Scientist: How does a nanobody grip a largely helical surface where hydrophobic side chains lie among glutamines and charges? The target is a RelE family toxin from a type II toxin-antitoxin system of Cyanophyceae.

Its sequence is: MTYTLQIPKTVQKQLQKISEPFHGQIIENLQQLKNDPRFGNAIKLKGSEGYRLRVGNYRILYDINDTEETITLRRIAHRREVYRSP

The starting nanobody is: QVQLVESGGSLVQPGGSLRLSCAASGRTSILIYMGWFRQAPGKEREFVAAINLLIDTKNYADSAKGRFTLSRDNTKNTVYLQMNSLKPDDTAVYYCAASPGFYSPSSAADYDYWGQGTQVTVSS

The two are predicted to dock like this:
């Protein structure tokens, strides 16, 4: 059973600004996220809502709703721009 | 990187039905859109239908709504176009197209990968 992925227009625009090879890598990770919303590199954020998935120098911030089996993307940003970067 | 192969084009009577298939191979995991365009002799290539493979939304041209249905298999590597109530105006070469970008599903210029095309002829 796969989760439904919701990508708001603002996040779609963030993704379109990202050059290859990271654009394709992000898409591939999003496909995997649909199969397992807590897969591999995903971590639950401390001090804020949601989860973070790392793809190279980029971070994908998202929420999981297990009842509706949906994943909603909040932000895709370079690690230097993401609050609480390590 | 991505190859697309269409099949299913044929000669059919007005009012008839056809199902077109598009099989994708290569690095298909990067694709956001897969869809169909068509081109009749002497006309510009026009959008028919597309599916967003990430968020599962479908878009149809006005000429296709109510008559054509887009679907895909469980592996997400093949999309189908079921065409019902075919008219002579549907006669065209039908092309499968795919894009890794979140652009307009209806703009041919935004699609990076194209198949060879399959001929659909609707004639009495």
């Amino acid at each position: 059973m796969t989760y439904t992925l919701q990508i708001p227009k603002t996040v779609q625009k963030q993704l379109q600004k990202i050059s290859e090879p990271f654009h394709g890598q992000i898409i591939e990770n999003l496909q995997q996220l649909k199969n397992d919303p807590r897969f591999g590199n995903a971590i639950k954020l401390k001090g804020s809502e949601g989860y973070r998935l790392r793809v190279g120098n980029y971070r994908i911030l998202y929420d999981i709703n297990d009842t509706e089996e949906t994943i909603t993307l909040r932000r895709i940003a370079h690690r230097r721009e993401v609050y609480r970067s390590p | 990187q991505v190859q697309l192969v269409e099949s299913g084009g044929s000669l059919v009577q007005p009012g008839g039905s056809l199902r077109l298939s598009c099989a994708a191979s290569g690095r298909t995991s990067i694709l956001i859109y897969m869809g169909w365009f068509r081109q009749a002799p002497g006309k510009e290539r026009e959008f028919v239908a597309a599916i967003n493979l990430l968020i599962d939304t479908k878009n149809y041209a006005d000429s296709a709504k109510g008559r054509f249905t887009l679907s895909r298999d469980n592996t997400k590597n093949t999309v189908y176009l079921q065409m019902n109530s075919l008219k002579p105006d549907d006669t065209a070469v039908y092309y499968c197209a795919a894009s890794p970008g979140f652009y307009s599903p209806s703009s041919a210029a935004d699609y990076d990968y194209w198949g060879q095309g399959t001929q659909v002829t609707v004639s009495s």

Colleague: It has to cover the hydrophobic groups while accommodating their polar neighbours. Every structure and outcome here is computed, and none has been measured. Residues are numbered sequentially along each chain, without an antibody scheme.

Scientist: What about methionine in place of Phe102? That CDR3 ring packs against the target's Ile7, Gln12, Leu15 and Gln16.

Colleague: The variant scores level with the starting design, which remains the incumbent. Methionine packs only against Gln12 and keeps a backbone hydrogen bond to Gln16. A long nonpolar chain apparently suffices.

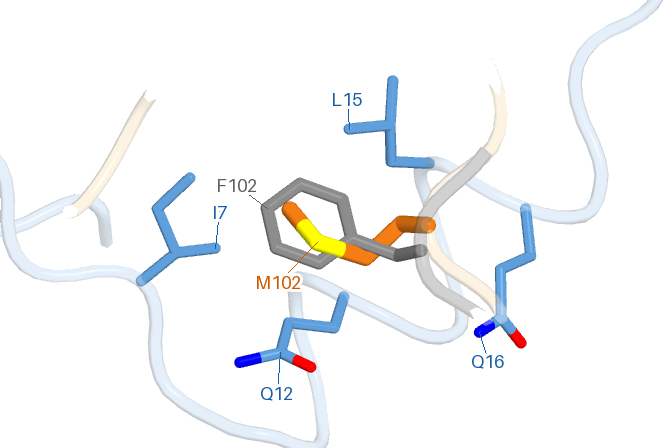
Methionine in place of Phe102 near the target's Ile7, Gln12, Leu15 and Gln16, with the old side chain gray, the new orange and target residues blue. These views use one predicted model apiece and draw its polar contacts as dashes; only those that persist from model to model count as bonds in the text.

Scientist: And valine in place of Ile32, which rests on the target's Ile27 from CDR1?

Colleague: That scores above the start and becomes the incumbent. Valine still meets Ile27, so the contacts don't explain the gain, though a smaller group may fit more comfortably.

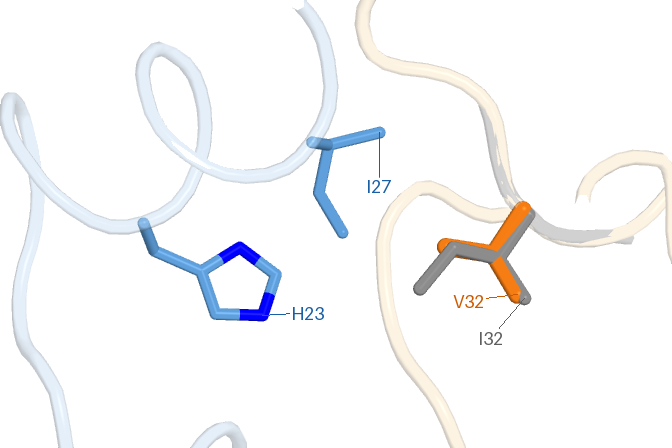
Valine in place of Ile32, with the target's His23 and Ile27.

Scientist: Ser29, in CDR1, packs against the target's Glu28 and hydrogen-bonds to it. What does lysine in place of Ser29 do?

Colleague: It scores below the incumbent. Lysine lies against Glu28 but loses the hydrogen bond and forms no salt bridge. Geometry seems to matter more than opposite charge.

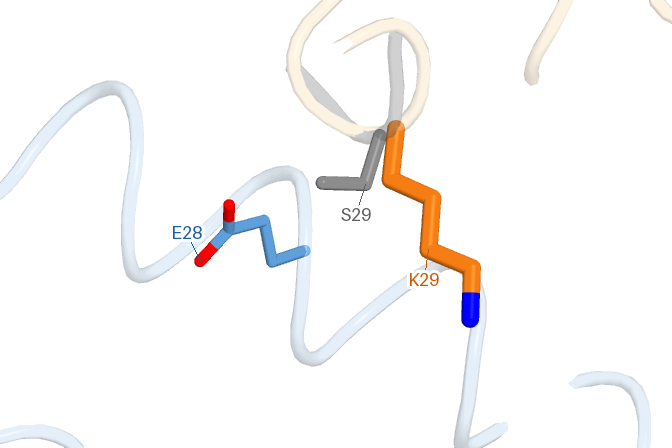
Lysine in place of Ser29, with the target's Glu28.

Scientist: How about valine in place of Phe102, the ring on the target's patch around Leu15?

Colleague: This variant falls far below the incumbent. Only the backbone hydrogen bond to Gln16 survives. Valine is probably too short to reach the surface that phenylalanine and methionine touch.

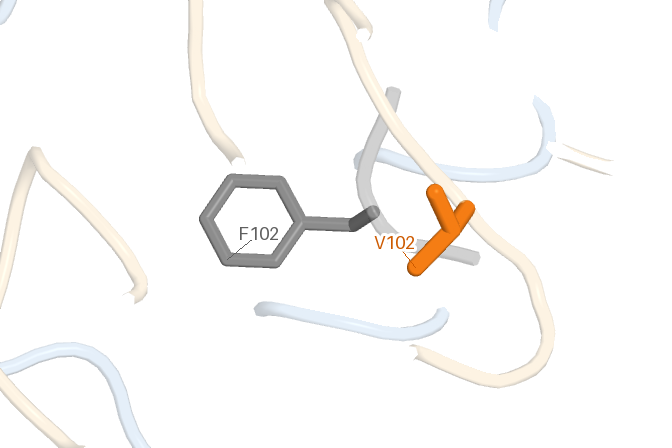
Valine in place of Phe102, with the old binder laid onto the new pose.

Scientist: Leu54, in CDR2, nestles among the target's Leu5, Ile7, Ile27, Leu30 and Gln31, with a backbone hydrogen bond to Lys34. What happens with glutamine in place of Leu54?

Colleague: It scores far below, and the prediction no longer settles on a reliable placement for the binder. Burying an amide among those hydrocarbon groups probably costs too much.

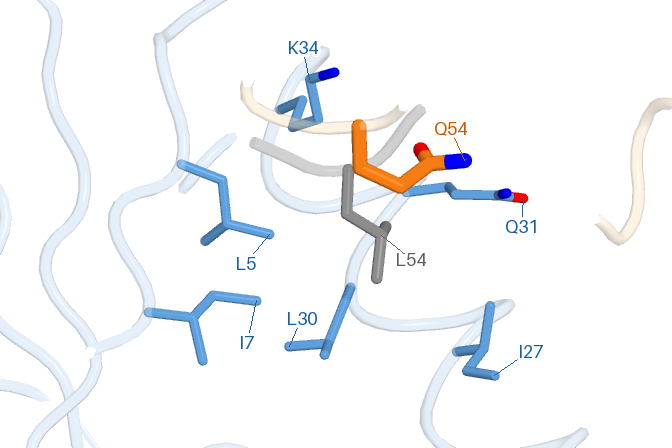
Glutamine in place of Leu54, with the target's Leu5, Ile7, Ile27, Leu30, Gln31 and Lys34.

Scientist: And isoleucine in place of the binder's Met34, a CDR1 residue with no consistent target contact?

Colleague: The variant scores above the incumbent and replaces it. Isoleucine makes no lasting contact either, so any effect is presumably indirect, perhaps through support of the loop.

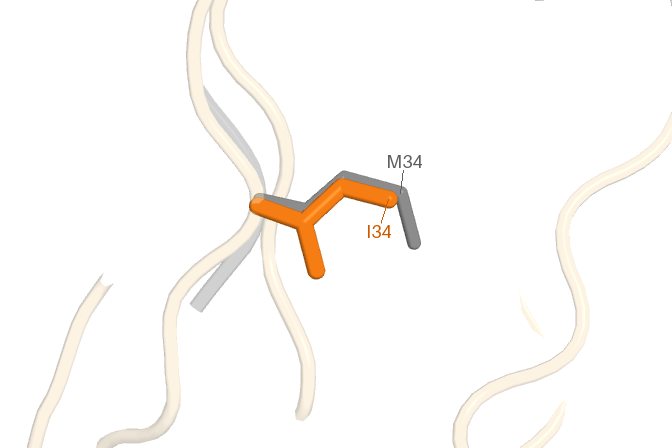
Isoleucine in place of the binder's Met34.

Scientist: The binder's Arg27, in CDR1, forms a salt bridge with the target's Glu28. How does lysine in place of Arg27 fare?

Colleague: Below the incumbent. Lysine only grazes Glu28, and the binder's Ser29 loses its hydrogen bond and packing there too. Arginine's broad guanidinium group may hold that whole arrangement together.

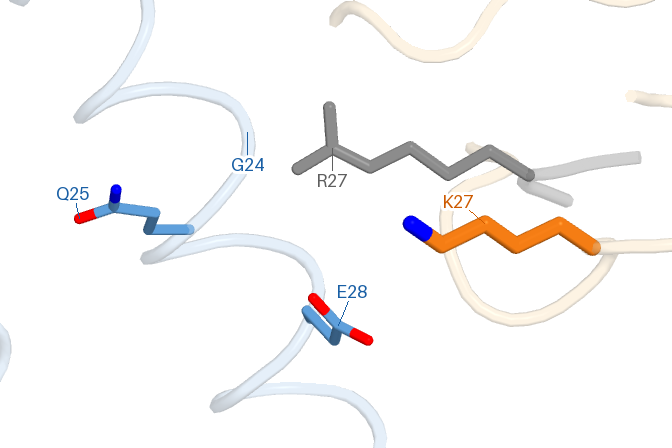
Lysine in place of Arg27, with the target's Gly24, Gln25 and Glu28.

Scientist: What about valine in place of Ile30, which lies against the target's Gly24 and Glu28?

Colleague: The two score about alike, so isoleucine stays. Valine covers the same residues, suggesting that the extra carbon adds little.

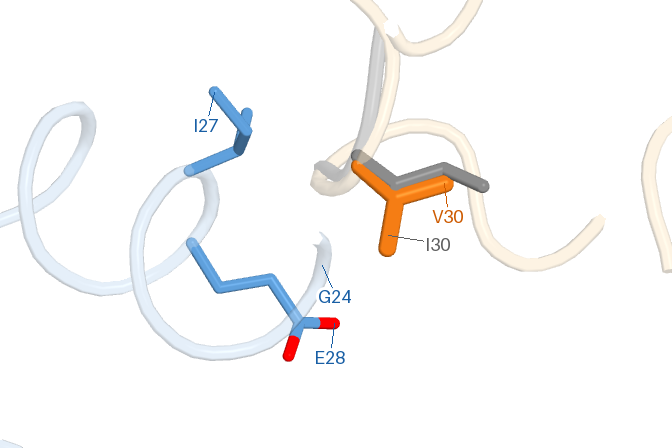
Valine in place of Ile30, with the target's Gly24, Ile27 and Glu28.

Scientist: Pro100, in CDR3, just brushes the target's His23 and Ile27. What comes of arginine in place of Pro100?

Colleague: It scores above the incumbent and is carried forward. Arginine reaches Glu20, on a target loop, and forms a salt bridge. That pairing is the likely benefit, although removing proline may also relax the backbone.

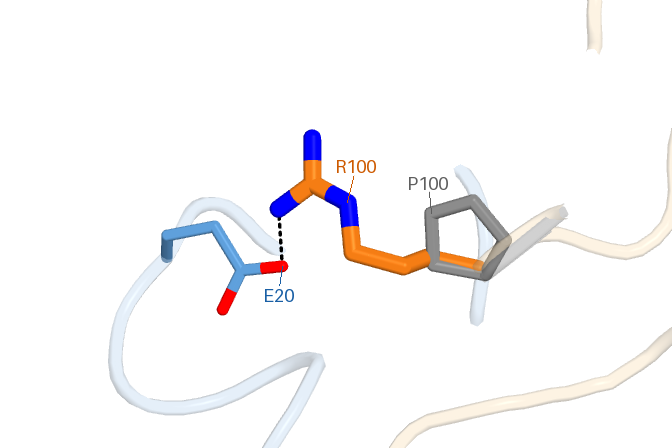
Arginine in place of Pro100, with the target's Glu20.

Scientist: And glutamate in place of Ile55, which packs on the target's Ile7 from CDR2?

Colleague: It scores on a par with the incumbent and isn't kept. Glutamate still packs on Ile7 and hydrogen-bonds to its backbone. The binder's Leu53 loses a backbone hydrogen bond to the target's Lys34, while framework Arg72 no longer sits near that like charge. Gains and losses may cancel.

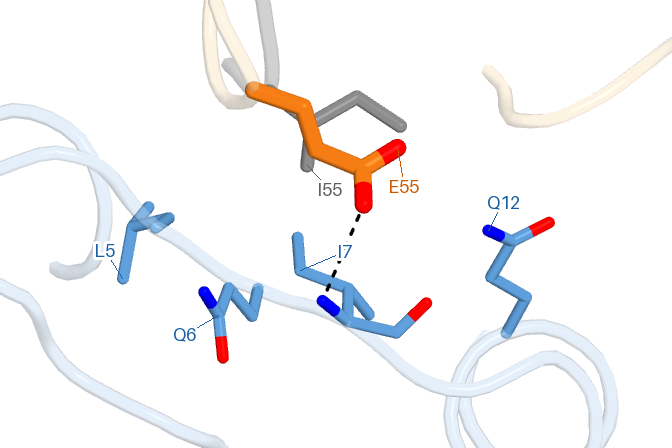
Glutamate in place of Ile55, with the target's Leu5, Gln6, Ile7 and Gln12.

Scientist: Asp110, in CDR3, has no regular contact with the target. What about asparagine in place of Asp110?

Colleague: No real difference, so aspartate remains. Asparagine also stays clear, although the binder's Tyr103 now packs on the target's Gln16. The charge seems unimportant.

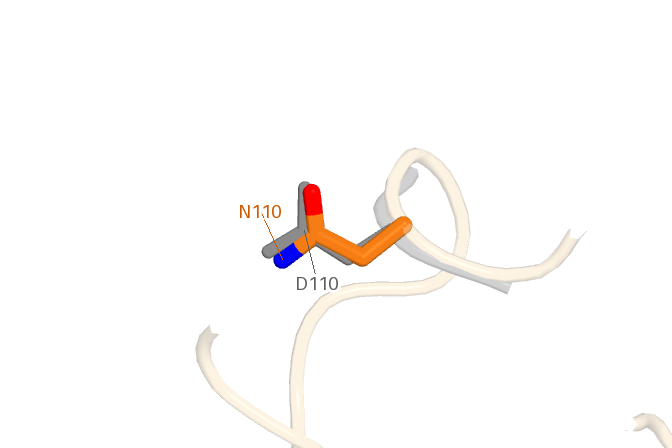
Asparagine in place of Asp110.

Scientist: What does methionine in place of Phe102 do in the present incumbent, where the ring packs on the target's Ile7, Gln12 and Leu15?

Colleague: Again it scores level, and phenylalanine stays. Methionine keeps the Gln12 packing and the backbone hydrogen bond to Gln16, so aromaticity appears dispensable.

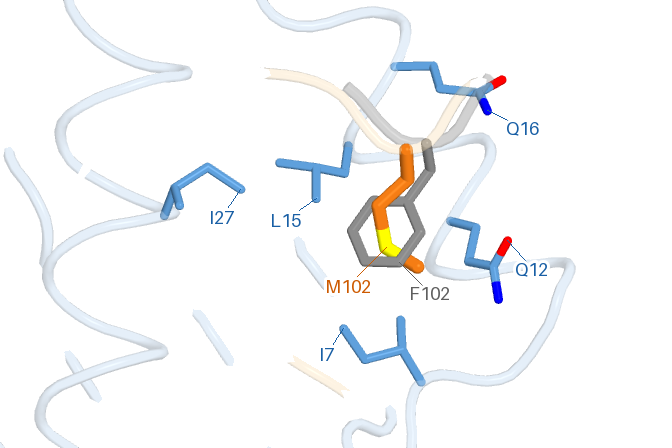
Methionine in place of Phe102, with the target's Ile7, Gln12, Leu15, Gln16 and Ile27.

Scientist: And tyrosine in place of Phe102, on that same patch?

Colleague: That scores far below the incumbent. The ring's contacts persist, and the binder's Tyr103 gains packing on Gln16, so contacts don't account for the drop. The hydroxyl may be crowded or lack a partner. With methionine and valine, this suggests a need for both reach and a nonpolar tip.

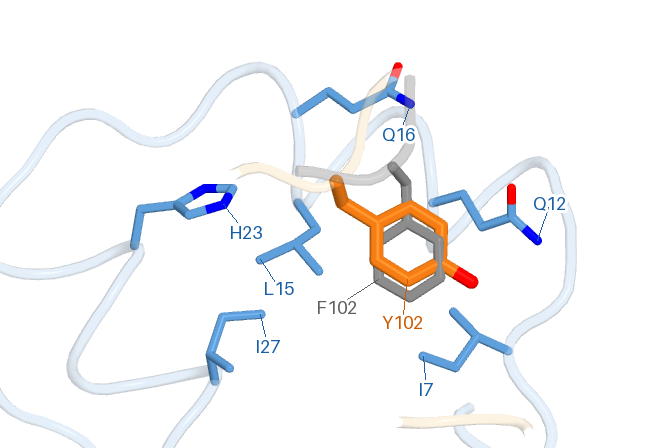
Tyrosine in place of Phe102, with the target's Ile7, Gln12, Leu15, Gln16, His23 and Ile27.

Scientist: How about leucine in place of Val32, which sits against the target's Ile27?

Colleague: The variant lands far below. Leucine still touches Ile27, but the binder's Leu54 no longer does, and the binder's Leu31 and Leu53 lose backbone hydrogen bonds to the target's Gln31 and Lys34, respectively. Space looks tight: valine fits best, isoleucine less well, and leucine's more distant branch may displace neighbours.

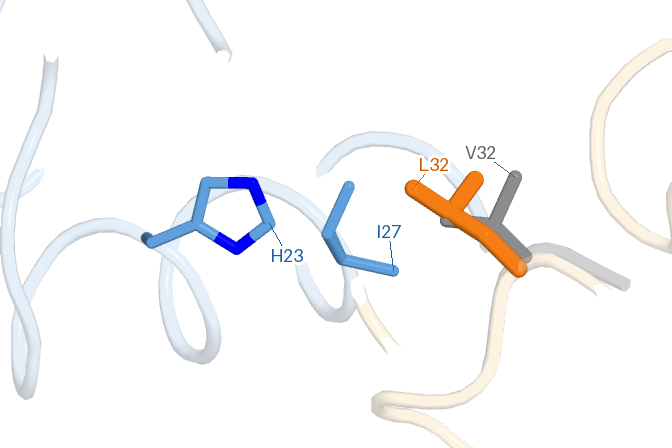
Leucine in place of Val32, with the target's His23 and Ile27.

Scientist: Gly101, in CDR3, skims the target's His23. What about alanine in place of Gly101?

Colleague: It scores about even, and glycine is retained. Alanine hardly meets His23 either, while the binder's Tyr103 packs on the target's Gln16. There seems to be room for a methyl group, but little use for it.

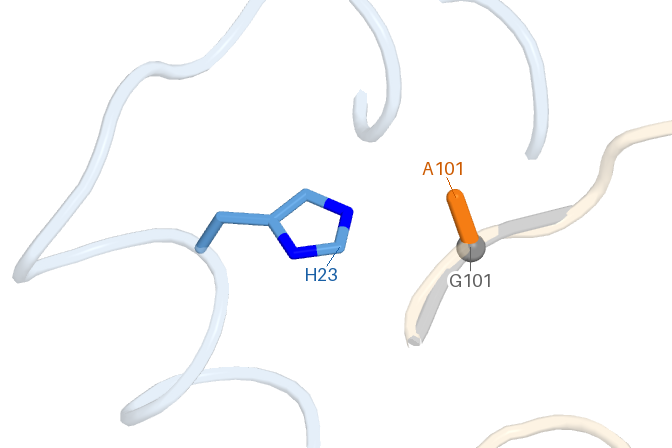
Alanine in place of Gly101, with the target's His23.

Scientist: And glutamine in place of Tyr103, which in the incumbent only brushes the target's Gln16?

Colleague: Level again, so tyrosine stays. Glutamine's contact is just as faint, suggesting that this position contributes little.

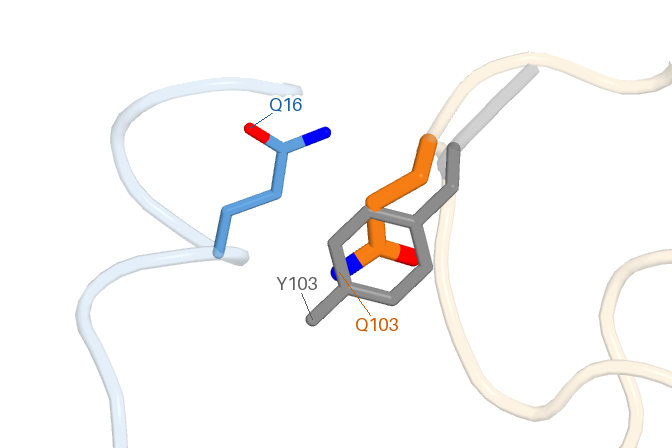
Glutamine in place of Tyr103, with the target's Gln16.

Scientist: What about leucine in place of Ile55, against the target's Ile7?

Colleague: It scores much the same and isn't adopted. Leucine packs on Ile7, though the binder's Leu54 stops doing so. As with glutamate, the position seems tolerant provided that Ile7 is covered.

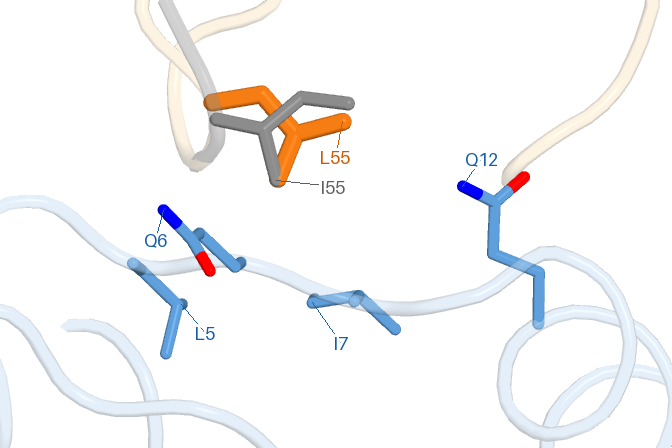
Leucine in place of Ile55, with the target's Leu5, Gln6, Ile7 and Gln12.

Scientist: Which design is best overall?

Colleague: The one carrying the Val32, Ile34 and Arg100 substitutions. It scores far above the start, and its interface is predicted with confidence.

Its sequence is: QVQLVESGGSLVQPGGSLRLSCAASGRTSILVYIGWFRQAPGKEREFVAAINLLIDTKNYADSAKGRFTLSRDNTKNTVYLQMNSLKPDDTAVYYCAASRGFYSPSSAADYDYWGQGTQVTVSS

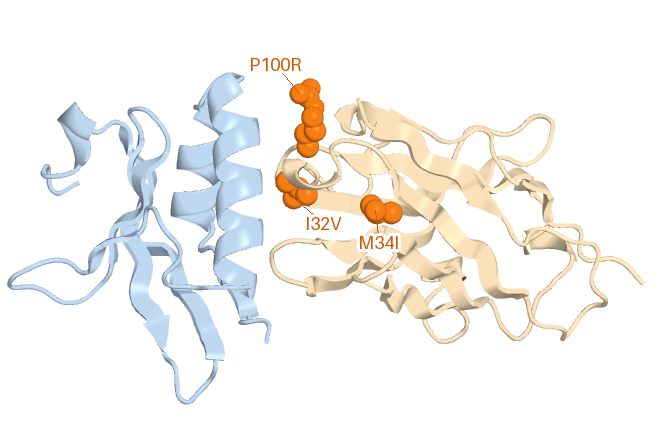
The final complex, target pale blue and binder pale orange, with side chains that differ from the start as orange spheres.

Scientist: So what does this target want from a binder?

Colleague: The predictions favor a nonpolar centre with well-placed polar partners around it. The binder's Leu54 fills the hydrophobic patch around the target's Leu5, Ile7, Ile27 and Leu30. Binder position 102 needs a long nonpolar side chain, phenylalanine or methionine, and position 32 suits a compact valine. Isoleucine is preferred to methionine at 34, away from the interface.

At the edges, the binder's Arg27 and Ser29 engage the target's Glu28, and Arg100 pairs with Glu20. The binder's Asp56 pairs with the target's Lys34, though no variant tests it. Binder positions 30, 55, 101, 103 and 110 tolerate the substitutions tried. The predictions argue against glutamine at 54, valine or tyrosine at 102, leucine at 32, and lysine at 27 or 29.